Reading a Nanobody Interface, One Substitution at a Time

The target is an AraC family transcriptional regulator from Eubacteriales, and the binder is a nanobody; both are numbered sequentially along the chains shown.

Target sequence: MRNFYVLATALDYIENNICNNFSLDVVAKVCSSSLSNLHKLFSYAFGYSIKDYIQRRRHSLACHDLVTTKMSILDIAIKYQYNSHEVFIRAFKKLRGESPSTYRKNHSLPNLYQS

Starting nanobody, the first parent sequence: QVQLVESGGGLVQPGGRLRLSCAASGFIYSIRLVQWYRQSPGTERELVAAILLLNGLTDYGDSVKGRFTISRDNAKTTVYLEMNSLKPEDTATYYCSAWANGKFYWGRGTQVTVSS

Here is the predicted structure of the unmutated complex.
Amino acid sequence: MRNFYVLATALDYIENNICNNFSLDVVAKVCSSSLSNLHKLFSYAFGYSIKDYIQRRRHSLACHDLVTTKMSILDIAIKYQYNSHEVFIRAFKKLRGESPSTYRKNHSLPNLYQS
Amino acid sequence: QVQLVESGGGLVQPGGRLRLSCAASGFIYSIRLVQWYRQSPGTERELVAAILLLNGLTDYGDSVKGRFTISRDNAKTTVYLEMNSLKPEDTATYYCSAWANGKFYWGRGTQVTVSS
């Protein structure tokens, strides 16, 4: 049961700071836990690392911004703390299989006249 | 900021079943963890069950494992405690608790009485 509290605290910090730069040591400190224990808990709860969790969450939110906003690819990369536009594109394509611009084109609904 | 209301308590015979509900309102999107606690007069509060809302991962106290099930609705606004094979020892006030933004929120409790 204490492990669920540590997980909840970590998830809360990560989600509230998903667009900010932060270290995993800060997350561990906020949880009053060791970084080693935090890695074990994320593996147990999700089947992947805390770094992978953050990457997956940033990717998911970037996908949402791509289809629901007019933000540029560069502005999305900056929002989610990618080191550069090119780093974001490469990471997105690795996870998704297509570029951010192609994803937006394929998944955004056009404005249509309804009569 | 978060309000919790328990319901579904009552009087039931040994071996019976009840379902408790915990309805959340307010800033519900920030809730990460929901727990059920119980307390009998003169005893410490006992953690009964927990659910991590993001992925639905659950855990249980040893005294209820296999008999109680915690679950959530699709909207994540209500958390349930399904209680089966109830025993006189399960008689207590049951409290719902939510952890959000570094703070625990508590409901006022619902009474469960298991008696012949």
């Amino acid at each position: 049961m204490r492990n669920f509290y540590v997980l909840a605290t970590a998830l809360d910090y990560i989600e509230n700071n998903i667009c900010n730069n932060f270290s995993l040591d800060v997350v561990a400190k906020v949880c009053s836990s060791s970084l080693s224990n935090l890695h074990k808990l994320f593996s147990y709860a999700f089947g992947y690392s805390i770094k992978d969790y953050i990457q997956r969450r940033r990717h998911s939110l970037a996908c949402h911004d791509l289809v629901t906003t007019k933000m540029s690819i560069l502005d999305i990369a900056i929002k989610y703390q990618y080191n550069s536009h090119e780093v974001f594109i490469r990471a997105f394509k690795k996870l998704r299989g297509e570029s951010p611009s192609t994803y937006r084109k394929n998944h955004s609904l056009p404005n249509l006249y309804q009569s | 900021q978060v309000q919790l209301v328990e319901s579904g308590g009552g009087l039931v015979q040994p071996g019976g079943r009840l379902r408790l509900s915990c309805a959340a309102s307010g800033f519900i999107y920030s809730i990460r963890l929901v727990q059920w606690y119980r307390q009998s007069p003169g005893t410490e509060r006992e953690l009964v069950a927990a659910i991590l809302l993001l992925n639905g991962l659950t855990d249980y106290g040893d005294s209820v494992k296999g008999r109680f099930t915690i679950s959530r609705d699709n909207a994540k606004t209500t958390v349930y405690l399904e209680m089966n094979s109830l025993k006189p020892e399960d008689t207590a006030t049951y409290y719902c608790s939510a952890w959000a933004n570094g703070k625990f929120y508590w409901g006022r409790g619902t009474q469960v009485t298991v008696s012949s």

The structures are computed models, and every change in binding is likewise a prediction, not a measurement.

Q: Start with Ile51Tyr + Leu57Ile + Phe104Val. In the parent sequence, Ile51 (CDR2) just reaches target Phe4, Leu57 (CDR2) lies against Phe4, Tyr44 and Ala45, and Phe104 (CDR3) rests on Tyr5. Is this variant likely to be harmful to binding?

A: Yes, likely harmful, and by a large margin in the prediction. The model gives no reliable placement for the new side chains. Exchanging Phe104 for Val removes an aromatic ring beside Tyr5, which may contribute, but the three substitutions can't be separated. The parent sequence stays.

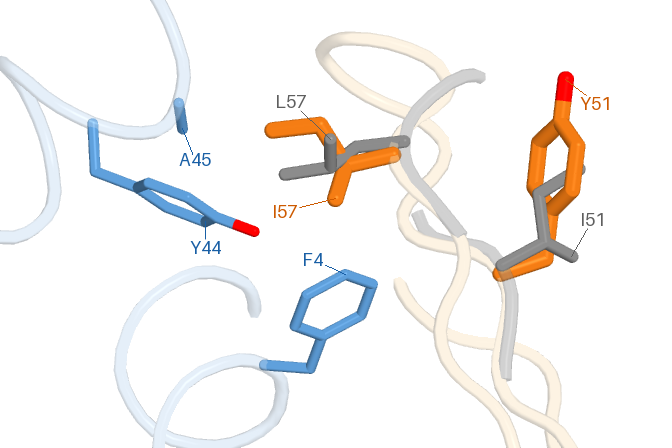
Leu57Ile and Ile51Tyr, with the variant laid onto the earlier pose, near target Phe4, Tyr44 and Ala45; the old side chains are gray, the new ones orange and the target's residues blue. Only one of the repeated predictions is pictured each time, with dashes for its possible hydrogen bonds; the description keeps to bonds found in a majority of the models.

Q: Next comes Leu33Met + Thr58Met + Asn101Glu. Leu33 (CDR1) sits on target Phe4 and Ala8, Thr58 (CDR2) grazes Phe4, and Asn101 (CDR3) hydrogen-bonds to Asn16. Does this variant compromise binding relative to the parent sequence?

A: No, it's predicted to match it, so nothing is carried forward. The modelled pose shifts: Met33 meets Phe4 and Leu7, while Glu101 only comes near Arg57. The binder's Arg32 loses its salt bridge with Asp12 but gains Phe46, and Leu52 gains Tyr44 and Ala45. These gains may offset the losses.

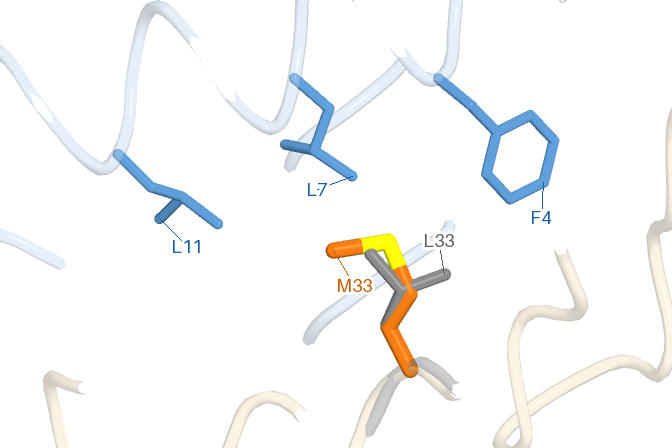
Leu33Met, with the old binder laid onto the new pose, near target Phe4, Leu7 and Leu11.

Q: Leu54, in CDR2, nestles against target Leu11, Phe46 and Tyr53. What's the verdict on Leu54Tyr?

A: Unfavourable, with much weaker predicted binding. The variant's pose is too uncertain to read contacts from. Tyr is larger and more polar than Leu, so it may suit this greasy spot poorly. Since this is a single substitution, the predicted loss belongs to it alone.

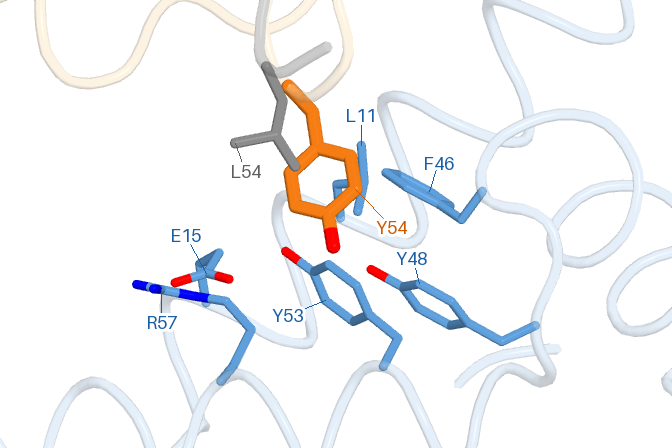
Leu54Tyr, with the variant laid onto the earlier pose, near target Leu11, Glu15, Phe46, Tyr48, Tyr53 and Arg57.

Q: Now Leu52Val + Leu54Phe, from the same parent sequence. Leu52 (CDR2) covers target Phe4, Leu7, Ala8 and Leu11; its neighbor Leu54 touches Leu11, Phe46 and Tyr53. True or false: compared with the parent sequence, this variant changes binding to the target very little.

A: False; binding is predicted to deteriorate. No dependable contacts can be given for Val52 or Phe54. One is smaller than Leu and the other bulkier, so a poorer fit is plausible, though the pair doesn't show which matters more.

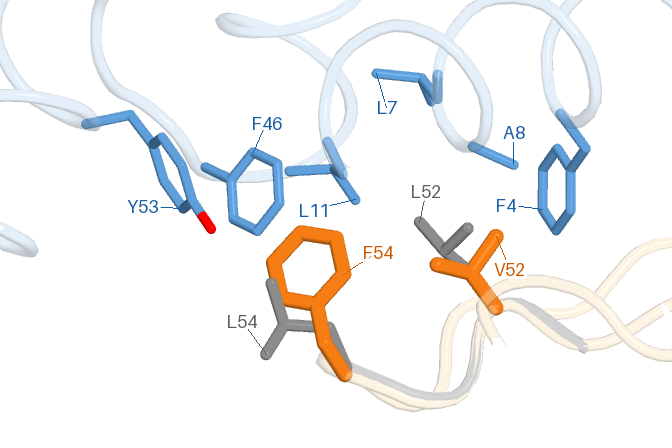
Leu52Val and Leu54Phe, with the variant laid onto the earlier pose, near target Phe4, Leu7, Ala8, Leu11, Phe46 and Tyr53.

Q: Arg32 (CDR1) touches target Ala8, Asp12 and Glu15 and forms a salt bridge with Asp12. Leu52 covers Phe4, Leu7, Ala8 and Leu11, and Leu57 meets Phe4, Tyr44 and Ala45. Describe how the Arg32Leu + Leu52Ile + Leu57Val variant binds the target compared with the parent sequence.

A: It is predicted to bind more weakly. The new contacts can't be modelled with confidence. Arg32Leu removes the positive charge that faced Asp12, which is one possible cause among three substitutions.

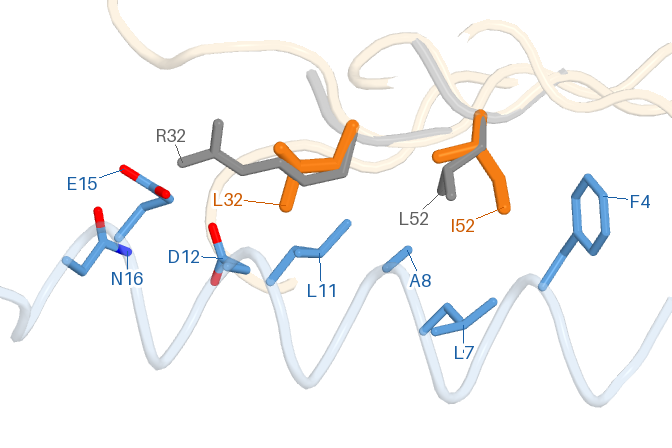
Leu52Ile and Arg32Leu, with the variant laid onto the earlier pose, near target Phe4, Leu7, Ala8, Leu11, Asp12, Glu15 and Asn16.

Q: In CDR3, Trp99 lies on target Tyr5, Ala8 and Thr9, and Asn101 hydrogen-bonds to Asn16. Is Trp99Ser + Asn101Ser likely to be harmful to binding?

A: Yes, likely harmful according to the prediction. The placement of both serines is unclear. Ser99 is small and polar where a large aromatic side chain was, so lost nonpolar contact is a reasonable suspicion. The parent sequence is unchanged.

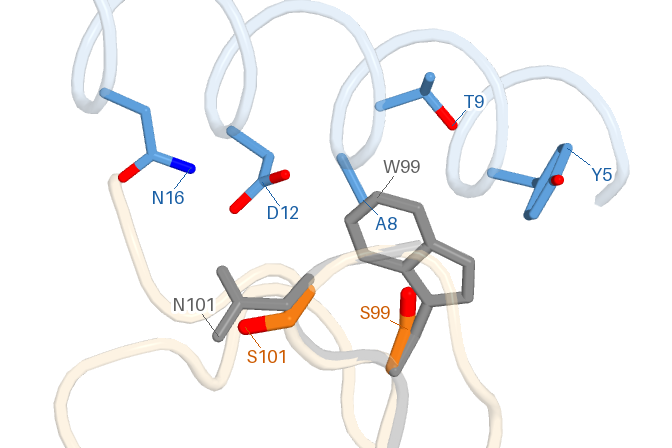
Trp99Ser and Asn101Ser, with the variant laid onto the earlier pose, near target Tyr5, Ala8, Thr9, Asp12 and Asn16.

Q: Take position 101 by itself: Asn101Gly removes the side chain that hydrogen-bonds to target Asn16. Does it compromise binding relative to the parent sequence?

A: No, the prediction has it matching the parent sequence, which is kept. Gly101 makes only slight contact with Asp12. The hydrogen bond to Asn16 therefore seems to add little to the predicted binding.

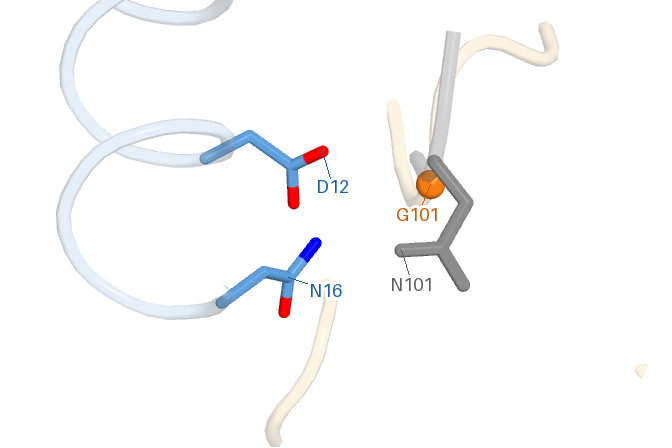
Asn101Gly near target Asp12 and Asn16.

Q: Ser30 (CDR1) comes close to target Asp12 without much contact, while Leu33 sits on Phe4 and Ala8. What's the verdict on Ser30Gly + Leu33Asn?

A: Unfavourable: binding is predicted to be far weaker. The model is unsure where either new residue goes. Asn33 puts a polar side chain against nonpolar Phe4 and Ala8, a likely mismatch, although Ser30Gly may also play a part.

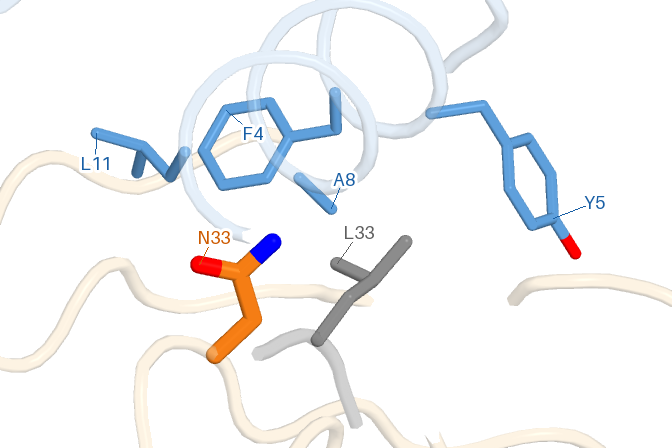
Leu33Asn near target Phe4, Tyr5, Ala8 and Leu11.

Q: Arg32Ser + Leu33Glu + Leu57Ala alters three contact residues: Arg32, salt-bridged to target Asp12 and touching Ala8 and Glu15; Leu33, on Phe4 and Ala8; and Leu57, on Phe4, Tyr44 and Ala45. True or false: compared with the parent sequence, this variant changes binding to the target very little.

A: False; binding is predicted to deteriorate sharply. No trustworthy contacts emerge for the new residues. Swapping a positive charge for Ser and a nonpolar Leu for negative Glu, close to Asp12 and Glu15, is chemically unpromising, but the shares of blame remain unknown.

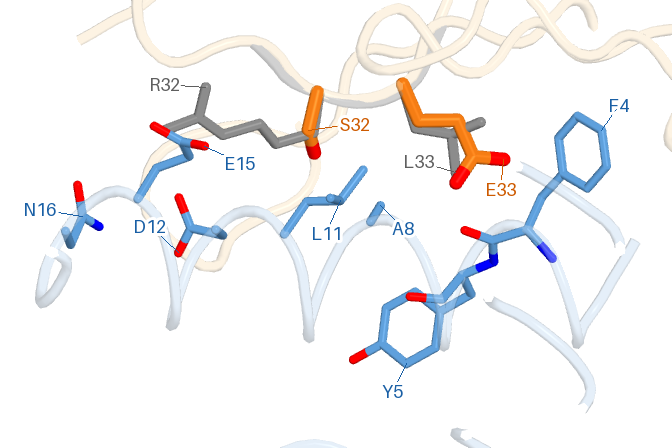
Arg32Ser and Leu33Glu, with the variant laid onto the earlier pose, near target Phe4, Tyr5, Ala8, Leu11, Asp12, Glu15 and Asn16.

Q: Arg32 holds its salt bridge with target Asp12, Leu52 covers Phe4, Leu7, Ala8 and Leu11, and Asp59 (CDR2) touches Met1 and Phe4. Describe how the Arg32Tyr + Leu52Tyr + Asp59Ala variant binds the target compared with the parent sequence.

A: It is expected to bind more weakly. Its pose can't be relied on in detail. Tyr52 would bring extra bulk and a polar group to a nonpolar patch, which may hurt, but nothing here isolates that effect.

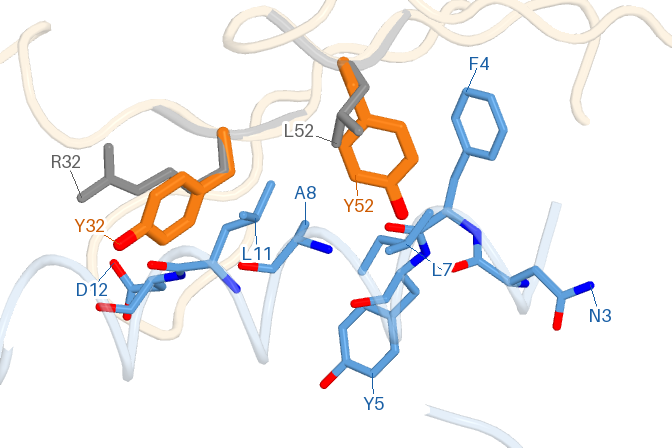
Leu52Tyr and Arg32Tyr, with the variant laid onto the earlier pose, near target Asn3, Phe4, Tyr5, Leu7, Ala8, Leu11 and Asp12.

Q: Thr58 only skims target Phe4, whereas Trp99 lies on Tyr5, Ala8 and Thr9. Is Thr58Trp + Trp99Val likely to be harmful to binding?

A: Yes, likely harmful, with a large predicted drop. Neither new side chain has a settled position in the model. Val99 offers far less surface than Trp, and Trp58 adds a lot of bulk; either could be responsible.

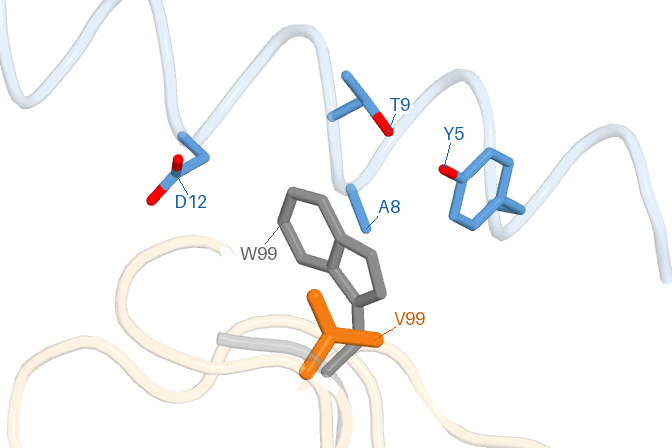
Trp99Val, with the variant laid onto the earlier pose, near target Tyr5, Ala8, Thr9 and Asp12.

Q: Position 101 returns with Asn101Arg, which replaces the side chain hydrogen-bonded to target Asn16 with a long, positively charged one. Does it compromise binding relative to the parent sequence?

A: No, it's predicted to match it, and the parent sequence stays. Arg101 makes only faint contact with Asp12. Its opposite charge might compensate for the lost hydrogen bond, or that bond may simply count for little.

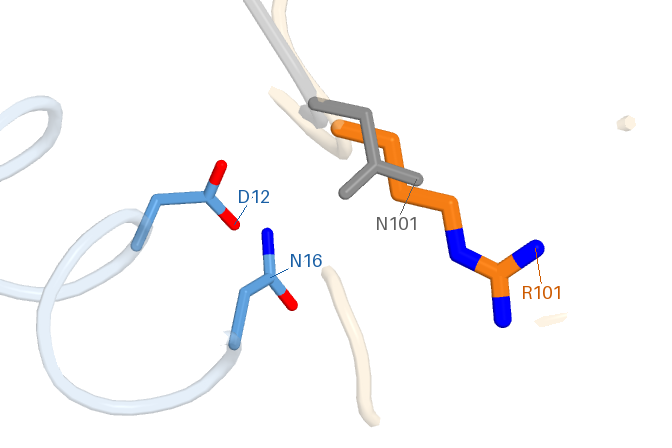
Asn101Arg near target Asp12 and Asn16.

Q: Leu52 touches target Phe4, Leu7, Ala8 and Leu11, and Leu54 touches Leu11, Phe46 and Tyr53. What's the verdict on Leu52Ile + Leu54Ile?

A: Favourable: binding is predicted to improve, so both substitutions are carried forward. Ile52 keeps Phe4, Leu7 and Ala8, and Ile54 keeps Phe46 and Tyr53, but neither keeps Leu11. The contact list doesn't explain the gain, and the pair can't be split.

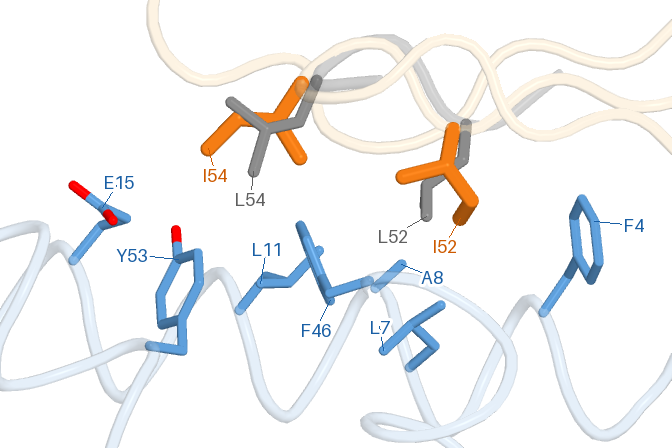
Leu52Ile and Leu54Ile near target Phe4, Leu7, Ala8, Leu11, Glu15, Phe46 and Tyr53.

Q: The parent sequence now has Ile52 and Ile54. Leu57 still meets target Phe4, Tyr44 and Ala45. True or false: compared with this parent sequence, Leu57Val changes binding to the target very little.

A: False; binding is predicted to deteriorate. Val57 keeps Phe4 and Ala45 but loses Tyr44. Its shorter side chain probably fills this spot less well, and here the substitution stands alone.

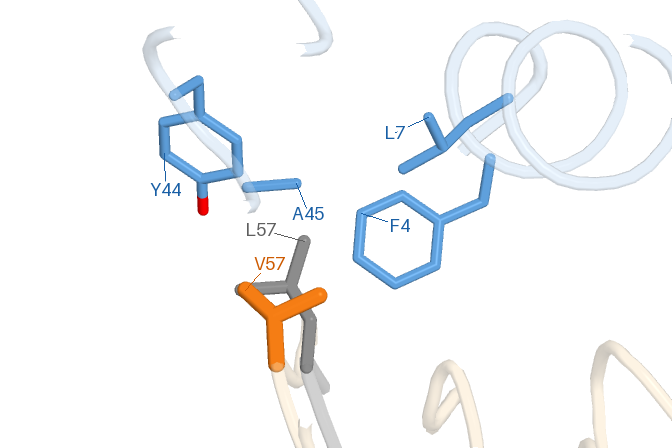
Leu57Val near target Phe4, Leu7, Tyr44 and Ala45.

Q: Leu33 sits on target Phe4 and Ala8, and Ile52 on Phe4, Leu7 and Ala8. Describe how the Leu33Ile + Ile52Ala variant binds the target compared with the parent sequence.

A: It is predicted to bind much more weakly. The modelled contacts are too doubtful to list. Ala52 is much smaller than Ile and would cover less of the nonpolar patch, a likely factor, though Leu33Ile can't be ruled out.

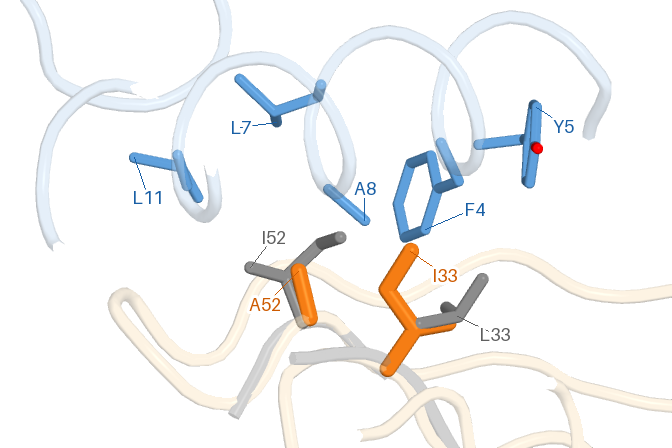
Leu33Ile and Ile52Ala, with the variant laid onto the earlier pose, near target Phe4, Tyr5, Leu7, Ala8 and Leu11.

Q: Ile52 touches target Phe4, Leu7 and Ala8; Asp59 touches Met1 and Phe4. Is Ile52Leu + Asp59Ser likely to be harmful to binding?

A: Yes, likely harmful in the prediction. Yet Leu52 keeps all its contacts and regains Leu11, and Ser59 still meets Met1 and Phe4. The contacts don't account for the loss, so the parent sequence stays and the cause stays open.

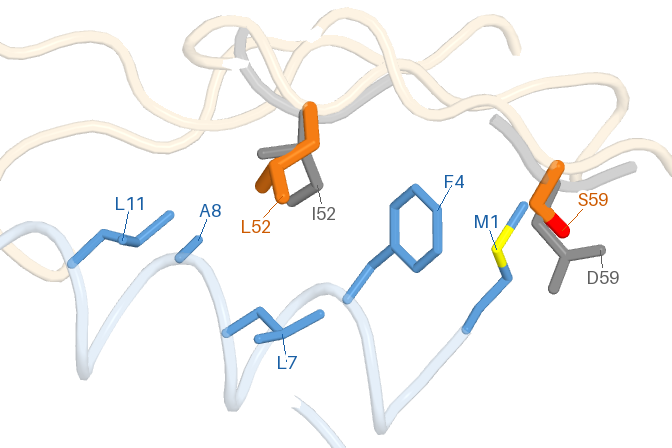
Ile52Leu and Asp59Ser near target Met1, Phe4, Leu7, Ala8 and Leu11.

Q: Consider Ser30Arg + Arg32Ile + Asn101Gly. Ser30 approaches target Asp12, Arg32 has its salt bridge with Asp12 and touches Ala8 and Glu15, and Asn101 now only brushes Asp12 and Asn16. Does this variant compromise binding relative to the parent sequence?

A: No, it's a predicted improvement, and all three substitutions are carried forward. Ile32 gives up the salt bridge but touches Ala8, Leu11, Asp12 and Glu15. Arg30 comes near Glu15, and the backbone of Gly101 hydrogen-bonds to Asp12. Better nonpolar contact at Leu11 may help, but the three act together.

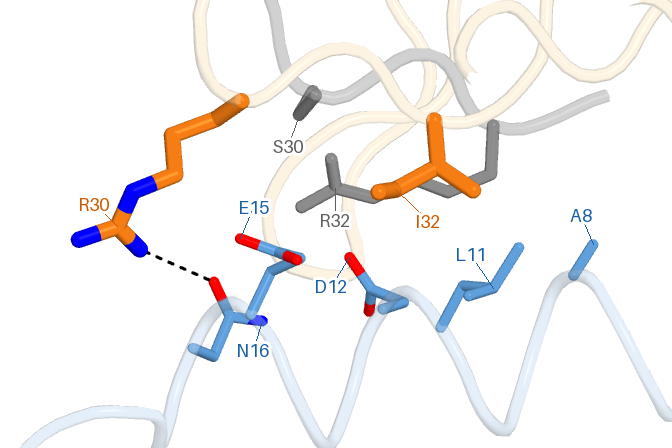
Arg32Ile and Ser30Arg near target Ala8, Leu11, Asp12, Glu15 and Asn16.

Q: In the updated parent sequence, Arg30 lies near target Glu15 and Ile52 covers Phe4, Leu7 and Ala8. What's the verdict on Arg30Tyr + Ile52Phe?

A: Unfavourable, with a large predicted loss of binding. The model can't place the two aromatic residues reliably. Phe52 may be too bulky for its patch, and Tyr30 lacks the positive charge near Glu15; the effects aren't separated.

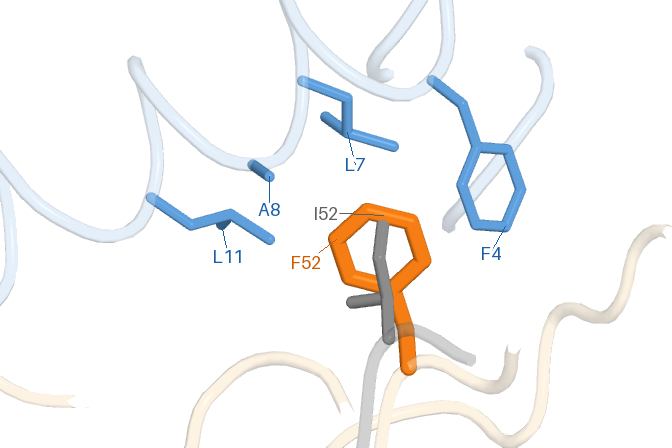
Ile52Phe near target Phe4, Leu7, Ala8 and Leu11.

Q: Trp99 now touches target Ala8, Thr9 and Asp12. True or false: compared with the parent sequence, Trp99Leu changes binding to the target very little.

A: False; binding is predicted to improve, and Leu99 is carried forward. It touches only Asp12, so the contacts don't explain the gain. A smaller nonpolar side chain may simply suit the rearranged interface better.

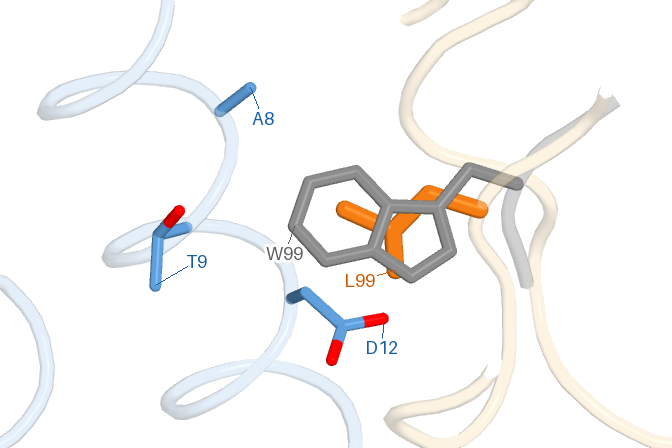
Trp99Leu near target Ala8, Thr9 and Asp12.

That last variant is the overall best. It combines Ser30Arg, Arg32Ile, Leu52Ile, Leu54Ile, Trp99Leu and Asn101Gly, and its predicted binding is far better than the starting nanobody's.

Final nanobody: QVQLVESGGGLVQPGGRLRLSCAASGFIYRIILVQWYRQSPGTERELVAAIILINGLTDYGDSVKGRFTISRDNAKTTVYLEMNSLKPEDTATYYCSALAGGKFYWGRGTQVTVSS

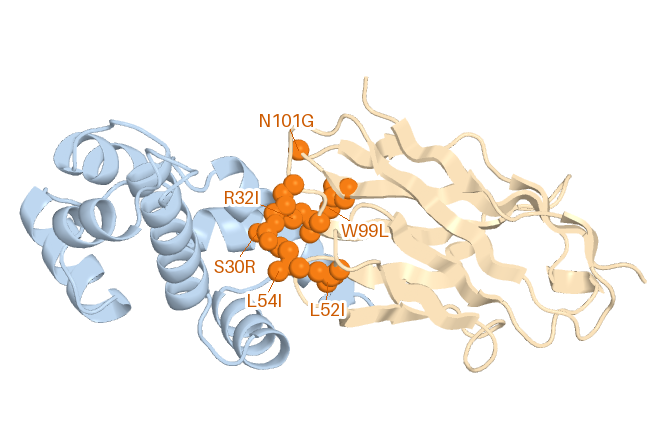
The whole final complex, with the target pale blue, the binder pale orange and the side chains that differ from the start shown as orange spheres.

Q: What does this target want from a binder?

A: The predictions favor a nonpolar core. In the final model, binder residues Ile32, Leu33, Ile52, Ile54 and Leu57 cover a target surface that includes Phe4, Leu7, Ala8, Leu11, Tyr44 and Phe46. Leu57 is best kept, since Val alone is predicted to weaken binding. Position 54 favors Ile, as part of a pair, and disfavors Tyr. Position 52 also favors Ile in that pair; Val, Ala, Tyr and Phe appear there only in weaker combinations. At position 33, Leu is the safe choice: Met is tolerated in one combination, while Asn, Glu and Ile all occur in much weaker ones.

Around the core, Arg30 forms a modelled salt bridge with target Glu15, though it also lies close to the like-charged Arg57. Asn55 hydrogen-bonds to the backbone of Ala45, and the backbones of Gly101 and Gly102 to Asp12. Position 101 is forgiving, accepting Gly or Arg alone. Leu is favored at position 99 in the final setting, while Ser and Val there come only in weaker pairs. Asp59 is worth keeping, with some doubt, because both variants that replace it also change other residues. Above all, avoid polar, charged or oversized side chains in the nonpolar core, and don't judge a substitution by its number of contacts alone.